Designing a minibinder for a RelE/ParE family toxin

The target is a RelE/ParE family toxin from a type II toxin-antitoxin system of Caulobacterales.

Target sequence: MRAVEFSEKARRDLSRLQAWLAPMAPAAAERAVQTLIAAARSLADFPERGSHIRANLRELIVPFGSAGYVIHYEVRPRRILIARIYHGLEDR

Its binding site combines a largely helical stretch from Arg16 to Arg31 with loop and strand residues from Phe64 to Tyr69 and His87 to Asp91.

Starting binder, 94 residues: NFERIYRELASKFDSIEDERLRRIAKKLLKKVFEKIVRELRRGEDEERIYEDIRELAARIFKRLEREGFSDEEIVNFLMVALFLYRRVVREARR

A model of the two together, with the target as the first chain:
């Protein structure tokens, strides 16, 4: 069973999301972060849930309102590496 | 140039099914846009504009709750407002 790890960049992506939202909408910010963490953790059991982009990089679309979020991740022999987290409207 | 950025981001609200809520979201985003442009023309620095937009967005948050927007729709609005700020400021530097 694979461990799920967040890269430094992915941790900063989550932190920026929370920093922008939490002062204005703390409950909604928490729900967004928890939804993203739960989606990322599901990849330990379902590593092919996301669509293949290239090489070992995959993209998972996480529904959240009308736009949602996007997780970029890699499937490695012993871990899932969460590479980046984007808002669905963000240029990536 | 700035107007094009506003139109692009406002179109992200076209997926809101309720026509009244869709119009409200676009109108409130226009307020954010106009404040950014006004402060840029006044020569305010980017950090000050950011904080002013965050203060405006906090007031808009309360309006969105009152109008019946869901938590997810409110999060989406706030993120679009952030991207509007970042894109307009980036364009102003060019």
């Amino acid at each position: 069973m694979r461990a799920v790890e967040f890269s430094e960049k992915a941790r900063r992506d989550l932190s920026r999301l929370q920093a922008w939202l939490a002062p204005m909408a703390p409950a909604a910010a928490e729900r967004a972060v928890q939804t993203l963490i739960a989606a990322a953790r599901s990849l330990a059991d379902f590593p092919e849930r996301g669509s293949h982009i290239r090489a070992n990089l995959r993209e998972l679309i996480v529904p959240f309102g009308s736009a949602g979020y996007v997780i970029h991740y890699e499937v490695r022999p012993r871990r899932i590496l969460i590479a980046r987290i984007y808002h669905g409207l963000e240029d990536r | 140039n700035f107007e094009r950025i506003y139109r692009e981001l406002a179109s992200k609200f076209d997926s809101i099914e309720d026509e009244r809520l869709r119009r409200i979201a676009k109108k409130l985003l226009k307020k954010v846009f106009e404040k950014i442009v006004r402060e840029l023309r006044r020569g305010e620095d980017e950090e000050r504009i950011y904080e002013d937009i965050r203060e405006l967005a906090a007031r808009i948050f309360k309006r969105l709750e009152r109008e019946g927007f869901s938590d997810e729709e409110i999060v989406n609005f706030l993120m679009v407002a952030l991207f509007l700020y970042r894109r307009v400021v980036r364009e102003a530097r060019r």

Every structure and binding outcome here comes from computed models of the complex, not from measurement. Each variant is made from, and compared with, the best design so far, called the reference. All changes are in the binder; residues written like Arg16 are the target's unless assigned to the binder.

1. What do the changes lysine 12 to glutamine and leucine 82 to tryptophan do to binding? The lysine, in helix 1, touches Leu89; the leucine, in helix 4, touches Trp20. Result: Predicted binding is about the same, and the starting design remains the reference. Each replacement keeps its partner, suggesting that both positions tolerate some variation.

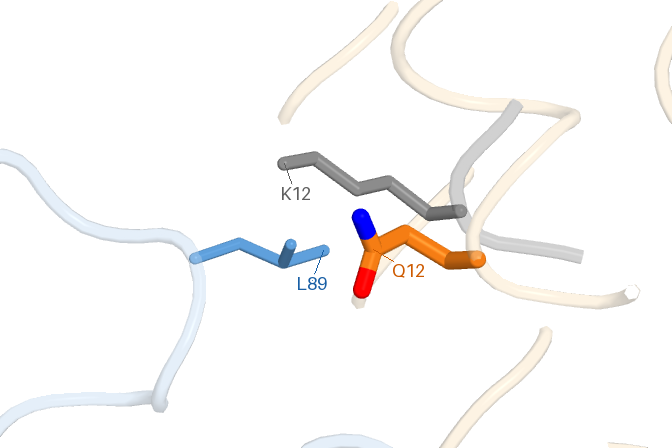
Lysine 12 to glutamine beside Leu89, with the old side chain gray, the new one orange and the target blue. Throughout, dashed lines are the polar contacts of just the one model drawn; some don't hold up in repeat predictions, and the text doesn't count them.

2. Would one anticipate weaker predicted binding from alanine 58 to lysine with asparagine 76 to aspartate? The alanine, in helix 3, grazes Met24; the asparagine, in helix 4, hydrogen-bonds to Ser66. Result: No; better binding is predicted, and both changes are carried forward. The lysine lies against Pro23, while the aspartate keeps the Ser66 bond and adds others to His87 and the backbone of Ser66 and Ala67. A carboxylate plausibly suits these hydrogen-bond donors, though either change could supply the gain.

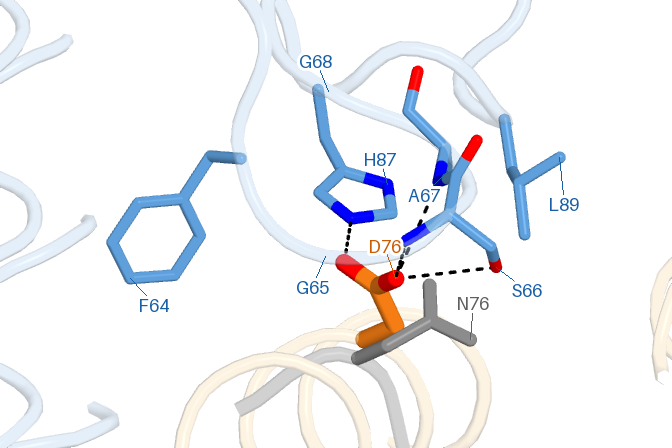
Asparagine 76 to aspartate near Ser66, Ala67 and His87.

3. Would tyrosine 50 to arginine with glutamate 72 to methionine likely compromise the binder's predicted hold? The tyrosine, in helix 3, meets Trp20; the glutamate, in helix 4, meets Phe64 and Gly65. Result: Yes, the modelled hold weakens, and the reference stays. The arginine still touches Trp20, but the methionine keeps only Phe64. Binder Arg86 and Arg87 lose salt bridges to Glu90 and Asp91, which may contribute.

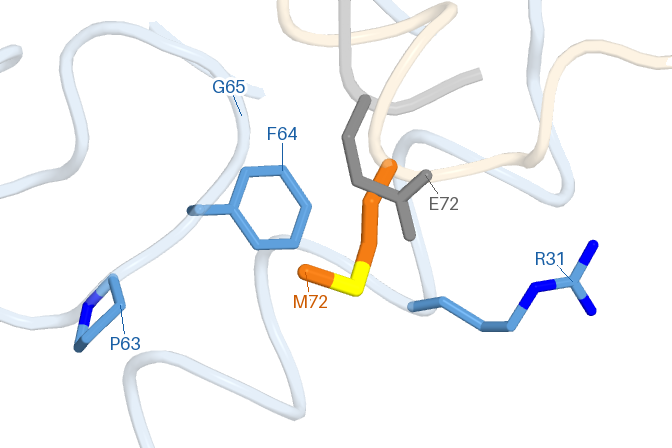
Glutamate 72 to methionine near Arg31, Phe64 and Gly65.

4. How do serine 15 to alanine and alanine 81 to tryptophan affect binding? The serine, in helix 1, only brushes Ser66; the alanine, in helix 4, has no consistent target contact. Result: They enhance predicted binding and enter the reference. Position 15 makes no lasting contact, while the tryptophan reaches Trp20. Binder Lys12 gains a salt bridge to Asp91, and binder Arg54 a hydrogen bond to the Ala19 backbone. Aromatic packing may help, but neither change is tested alone.

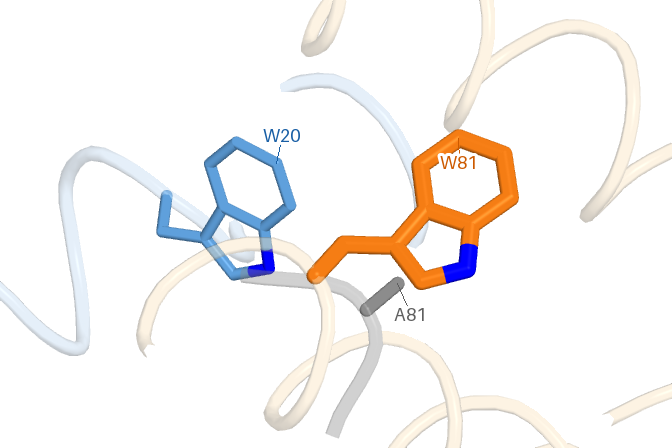
Alanine 81 to tryptophan beside Trp20.

5. Is the variant with arginine 42 to alanine and arginine 54 to lysine expected to bind less well than the reference? Position 42, in helix 2, lies outside the interface; position 54, in helix 3, bonds to the Ala19 backbone and touches Trp20 and Pro23. Result: No, comparable binding is expected, and neither change is kept. The lysine retains only Trp20, so the other contacts seem dispensable.

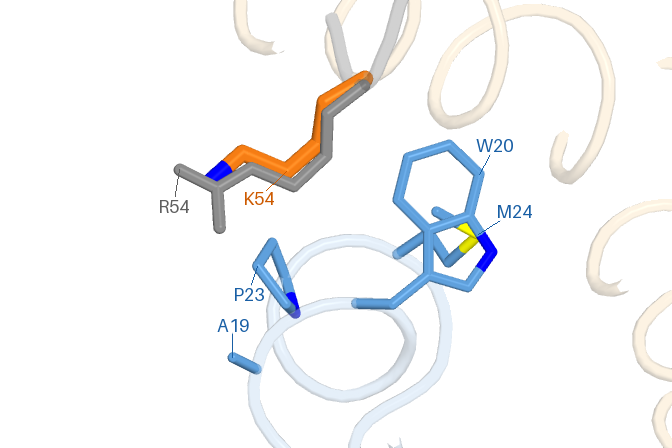
Arginine 54 to lysine near Ala19, Trp20 and Pro23.

6. Would isoleucine 53 to lysine loosen the modelled hold? This helix 3 residue rests against Trp20. Result: Yes, the predicted hold is far weaker, and the change is dropped. The lysine finds no stable target partner, and neighboring binder Arg54 loses its packing with Trp20 and Pro23. A charged side chain probably cannot replace the nonpolar surface beside the indole ring.

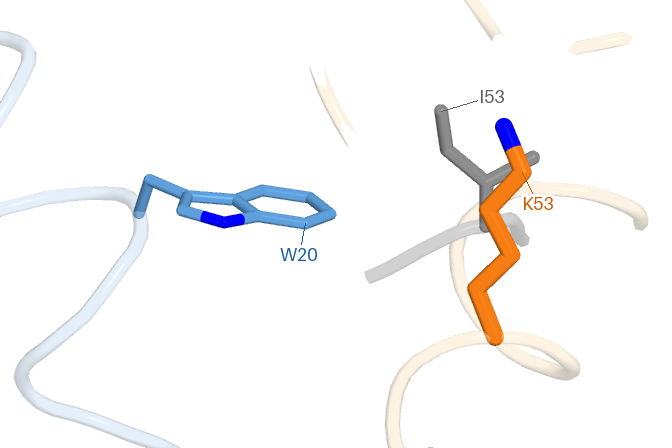
Isoleucine 53 to lysine beside Trp20.

7. What happens to binding with aspartate 76 to methionine and leucine 82 to alanine? The aspartate bonds to Ser66, Ala67 and His87; the leucine contacts Trp20. Result: Modelled binding is greatly impaired, so the reference stands. The methionine touches Ala67 and Leu89 without those hydrogen bonds, and the alanine still meets Trp20. Lost polar bonds, thinner cover for Trp20, or both could be responsible.

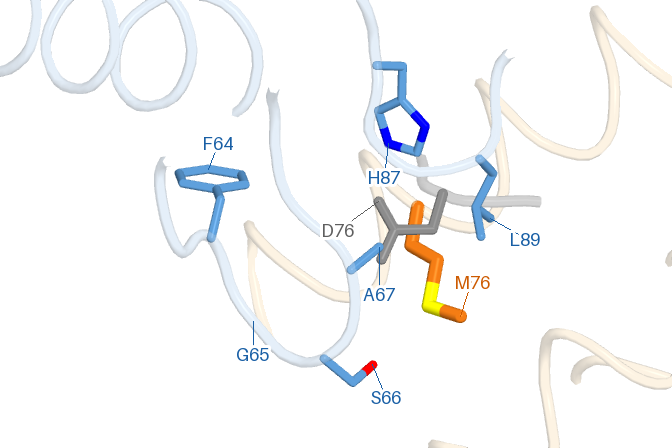
Aspartate 76 to methionine near Ser66, Ala67, His87 and Leu89.

8. Is poorer binding expected from phenylalanine 61 to histidine with leucine 82 to methionine? The phenylalanine, in helix 3, lies against Met24 and Ala25, the leucine against Trp20. Result: Yes, weaker binding is predicted, and both are discarded. The old contacts persist, the histidine bonds to the Met24 backbone, and the methionine also reaches Arg16. These contacts do not explain the decline.

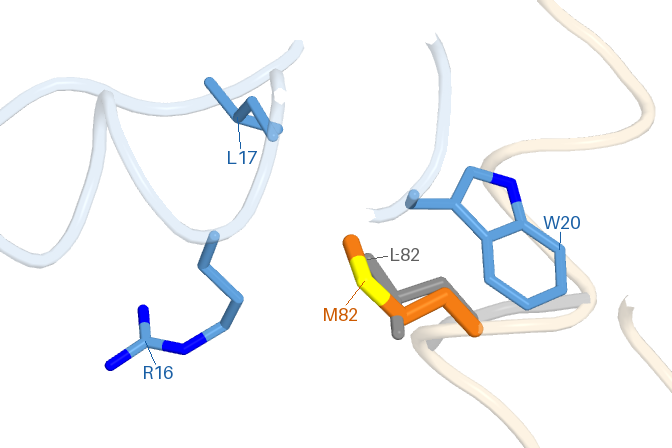
Leucine 82 to methionine near Arg16, Leu17 and Trp20.

9. Are alanine 57 to serine and leucine 78 to isoleucine likely to compromise the modelled hold? The alanine, in helix 3, touches Trp20 and Met24; the leucine, in helix 4, hydrogen-bonds through its backbone to Trp20. Result: Yes, a large loss is predicted, and the reference stays. The serine only skims Met24; the isoleucine meets Leu21 and Met24 but lacks the backbone bond. Binder Tyr50 and Ile53 also lose Trp20, suggesting that added polarity or altered branching disturbs the fit around that ring.

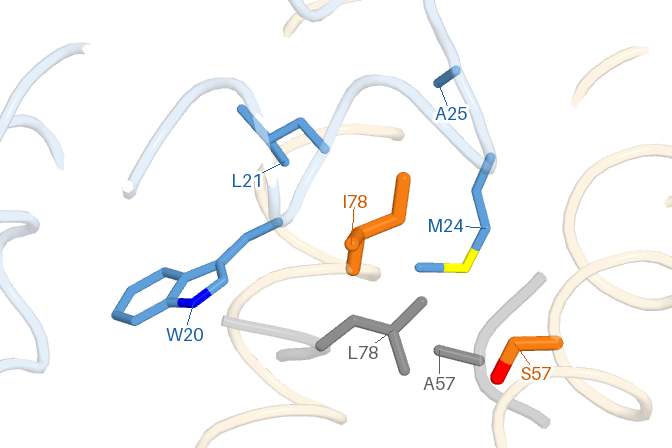
Leucine 78 to isoleucine and alanine 57 to serine near Trp20, Leu21 and Met24.

10. What does methionine 79 to arginine do to binding? This helix 4 residue sits against Leu21 and His87. Result: It severely impairs predicted binding and is not kept. The arginine bonds to Tyr69 and the Phe64 backbone and touches Ala67, Gly68 and His87, but leaves Leu21. The new bonds probably fail to repay the cost of putting a charge in a partly nonpolar site.

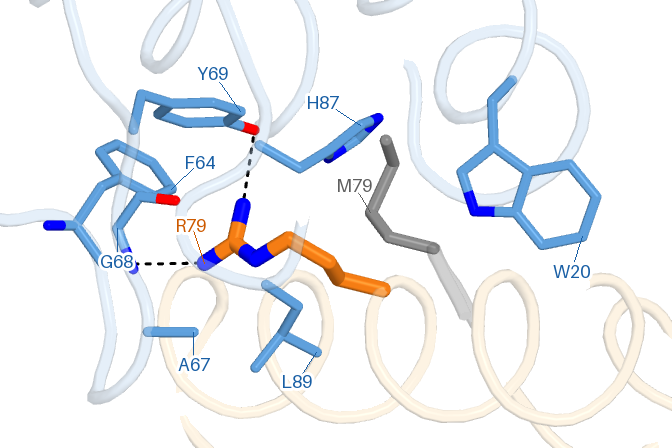
Methionine 79 to arginine near Phe64, Tyr69 and His87.

11. Would one anticipate weaker predicted binding from methionine 79 to serine with valine 80 to alanine? The methionine contacts Leu21 and His87, the adjacent valine Leu89. Result: Yes, computed binding weakens, leaving the reference in place. The serine keeps only His87, and the alanine scarcely reaches Leu89. The smaller side chains probably leave nonpolar surface uncovered.

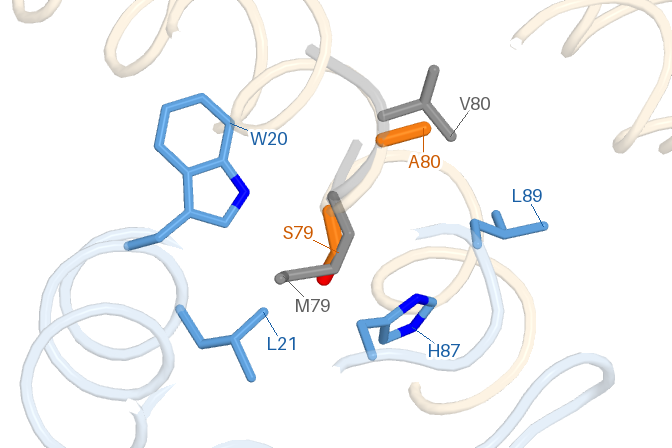
Methionine 79 to serine and valine 80 to alanine near Leu21, His87 and Leu89.

12. Would leucine 78 to asparagine weaken the binder's predicted grip? The leucine's backbone hydrogen-bonds to Trp20. Result: Yes, the modelled grip is much weaker, and leucine stays. The asparagine touches Leu21 and Met24 and bonds instead to the backbone of Trp20, while binder Tyr50 and Ile53 lose contact with that residue. As in the isoleucine variant, leucine's shape appears to matter for seating Trp20.

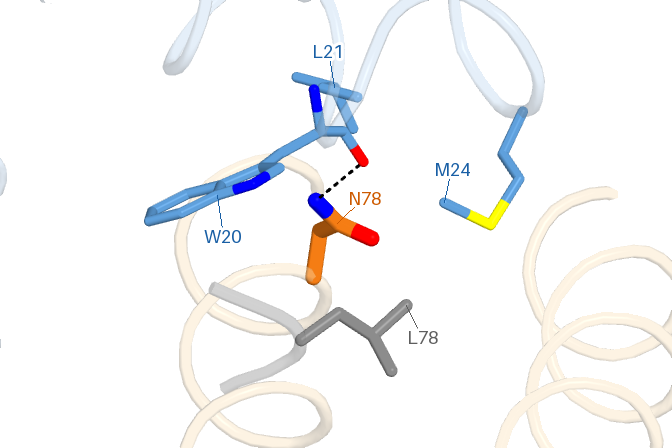
Leucine 78 to asparagine near Trp20, Leu21 and Met24.

13. How does binding respond to phenylalanine 61 to methionine with aspartate 76 to leucine? The phenylalanine touches Met24 and Ala25; the aspartate bonds to Ser66, Ala67 and His87. Result: Predicted binding is essentially unchanged, and the reference is retained. The methionine keeps Met24, while the leucine merely grazes Ser66, Ala67 and Leu89. The aspartate's bonds thus seem dispensable here, hinting that shortening position 82 mattered in variant 7.

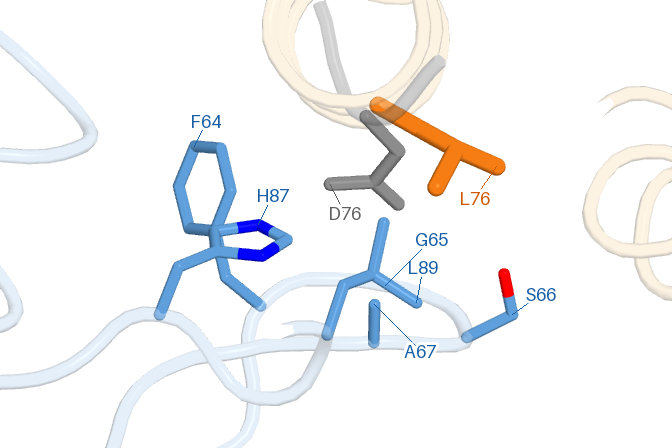
Aspartate 76 to leucine near Ser66, Ala67, His87 and Leu89.

14. Is poorer binding predicted for phenylalanine 83 to glutamine with arginine 86 to lysine? In helix 4, the phenylalanine covers His87, Leu89 and Glu90, and the arginine touches the similarly charged Arg16. Result: Yes, far weaker binding is predicted, and neither change is kept. The glutamine retains only Glu90, with which the lysine forms a salt bridge. Lost aromatic packing may outweigh the improved charge pairing.

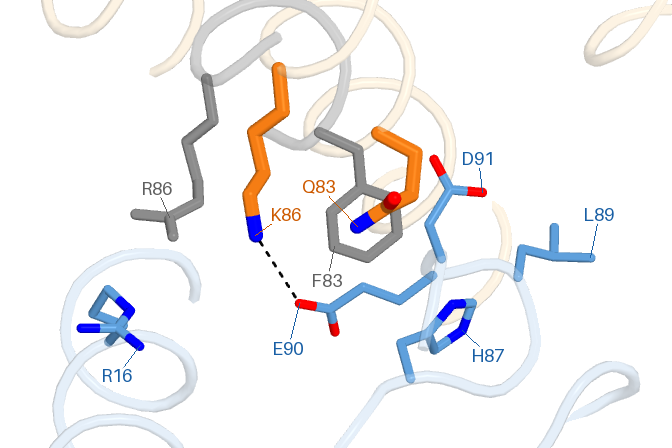
Phenylalanine 83 to glutamine and arginine 86 to lysine near Arg16, His87, Leu89 and Glu90.

15. Would arginine 54 to lysine alone compromise the modelled hold? The arginine bonds to the Ala19 backbone and lies along Trp20 and Pro23. Result: Unlikely; the predicted hold is similar, and arginine stays. As in variant 5, the lysine touches only Trp20, apparently enough at this position.

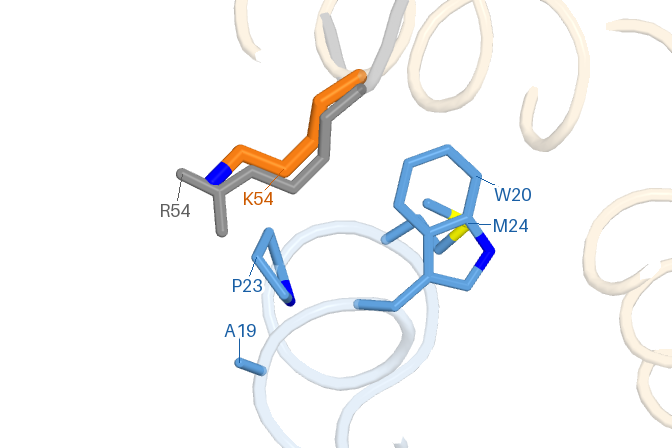
Arginine 54 to lysine beside Ala19, Trp20, Pro23 and Met24.

16. What do glutamate 72 to phenylalanine and methionine 79 to histidine do to binding? The glutamate meets Phe64 and Gly65, the methionine Leu21 and His87. Result: They sharply impair computed binding and are dropped. Both positions keep their partners, and the histidine adds Leu17 and a hydrogen bond to Tyr69, though binder Arg54 loses its Ala19 bond. The contacts offer no clear cause; a rigid polar ring may fit less well than flexible methionine, or the glutamate's charge may matter.

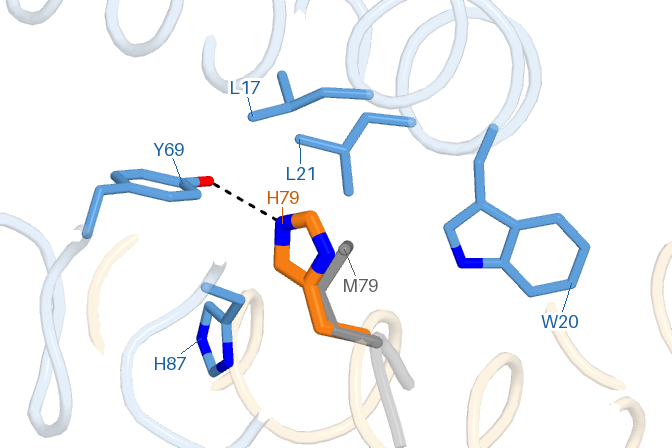
Methionine 79 to histidine near Leu17, Leu21, Tyr69 and His87.

17. Would one anticipate weaker predicted binding from alanine 57 to glycine? The alanine touches Trp20 and Met24. Result: No; better binding is predicted, and this variant becomes the reference. The glycine hardly reaches Met24, but binder Arg54 now meets Met24 and binder Leu78 meets Leu21, while binder Trp81 loses Trp20. Removing the methyl group may let neighboring side chains settle against the target.

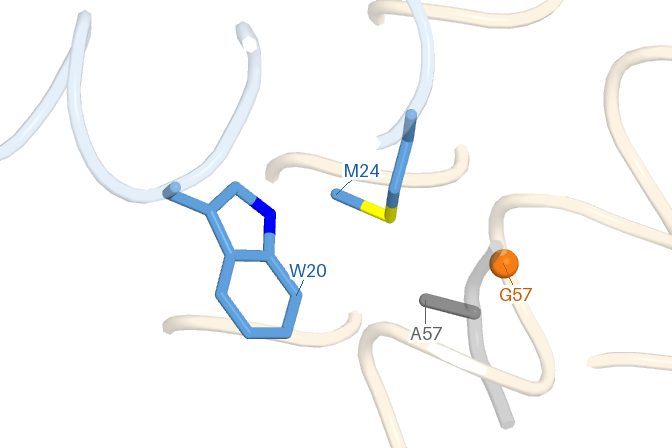
Alanine 57 to glycine near Trp20 and Met24.

Variant 17 is the best design overall, with a confidently modelled interface and far better predicted binding than the start. It carries serine 15 to alanine, alanine 57 to glycine, alanine 58 to lysine, asparagine 76 to aspartate and alanine 81 to tryptophan.

Final binder: NFERIYRELASKFDAIEDERLRRIAKKLLKKVFEKIVRELRRGEDEERIYEDIRELGKRIFKRLEREGFSDEEIVDFLMVWLFLYRRVVREARR

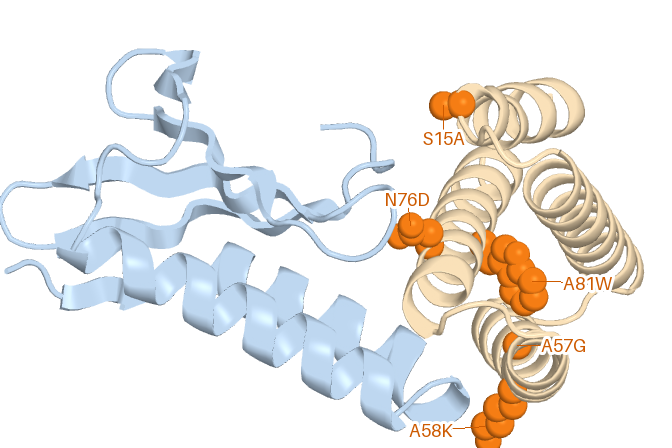
The final complex, with the target pale blue, the binder pale orange and side chains that differ from the start as orange spheres.

What does this target want from a binder? The predictions favor a close, largely nonpolar fit around Trp20, Leu21 and Met24, supplied by binder Tyr50, Ile53, Leu78 and Leu82, with glycine at 57 and arginine or lysine at 54. Toward His87 and Leu89, they favor binder Met79, Val80 and an aromatic Phe83. Binder Asp76 and Lys58 are favored as a pair, as are binder Ala15 and Trp81, and salt bridges to Arg31 and Asp91 border the modelled interface.

The predictions most clearly disfavor positive charge at binder positions 53 and 79 and asparagine at 78. Paired changes also caution against shrinking positions 79, 80 and 82 or removing the ring at 83. New hydrogen bonds are not expected to make up for disrupted nonpolar packing.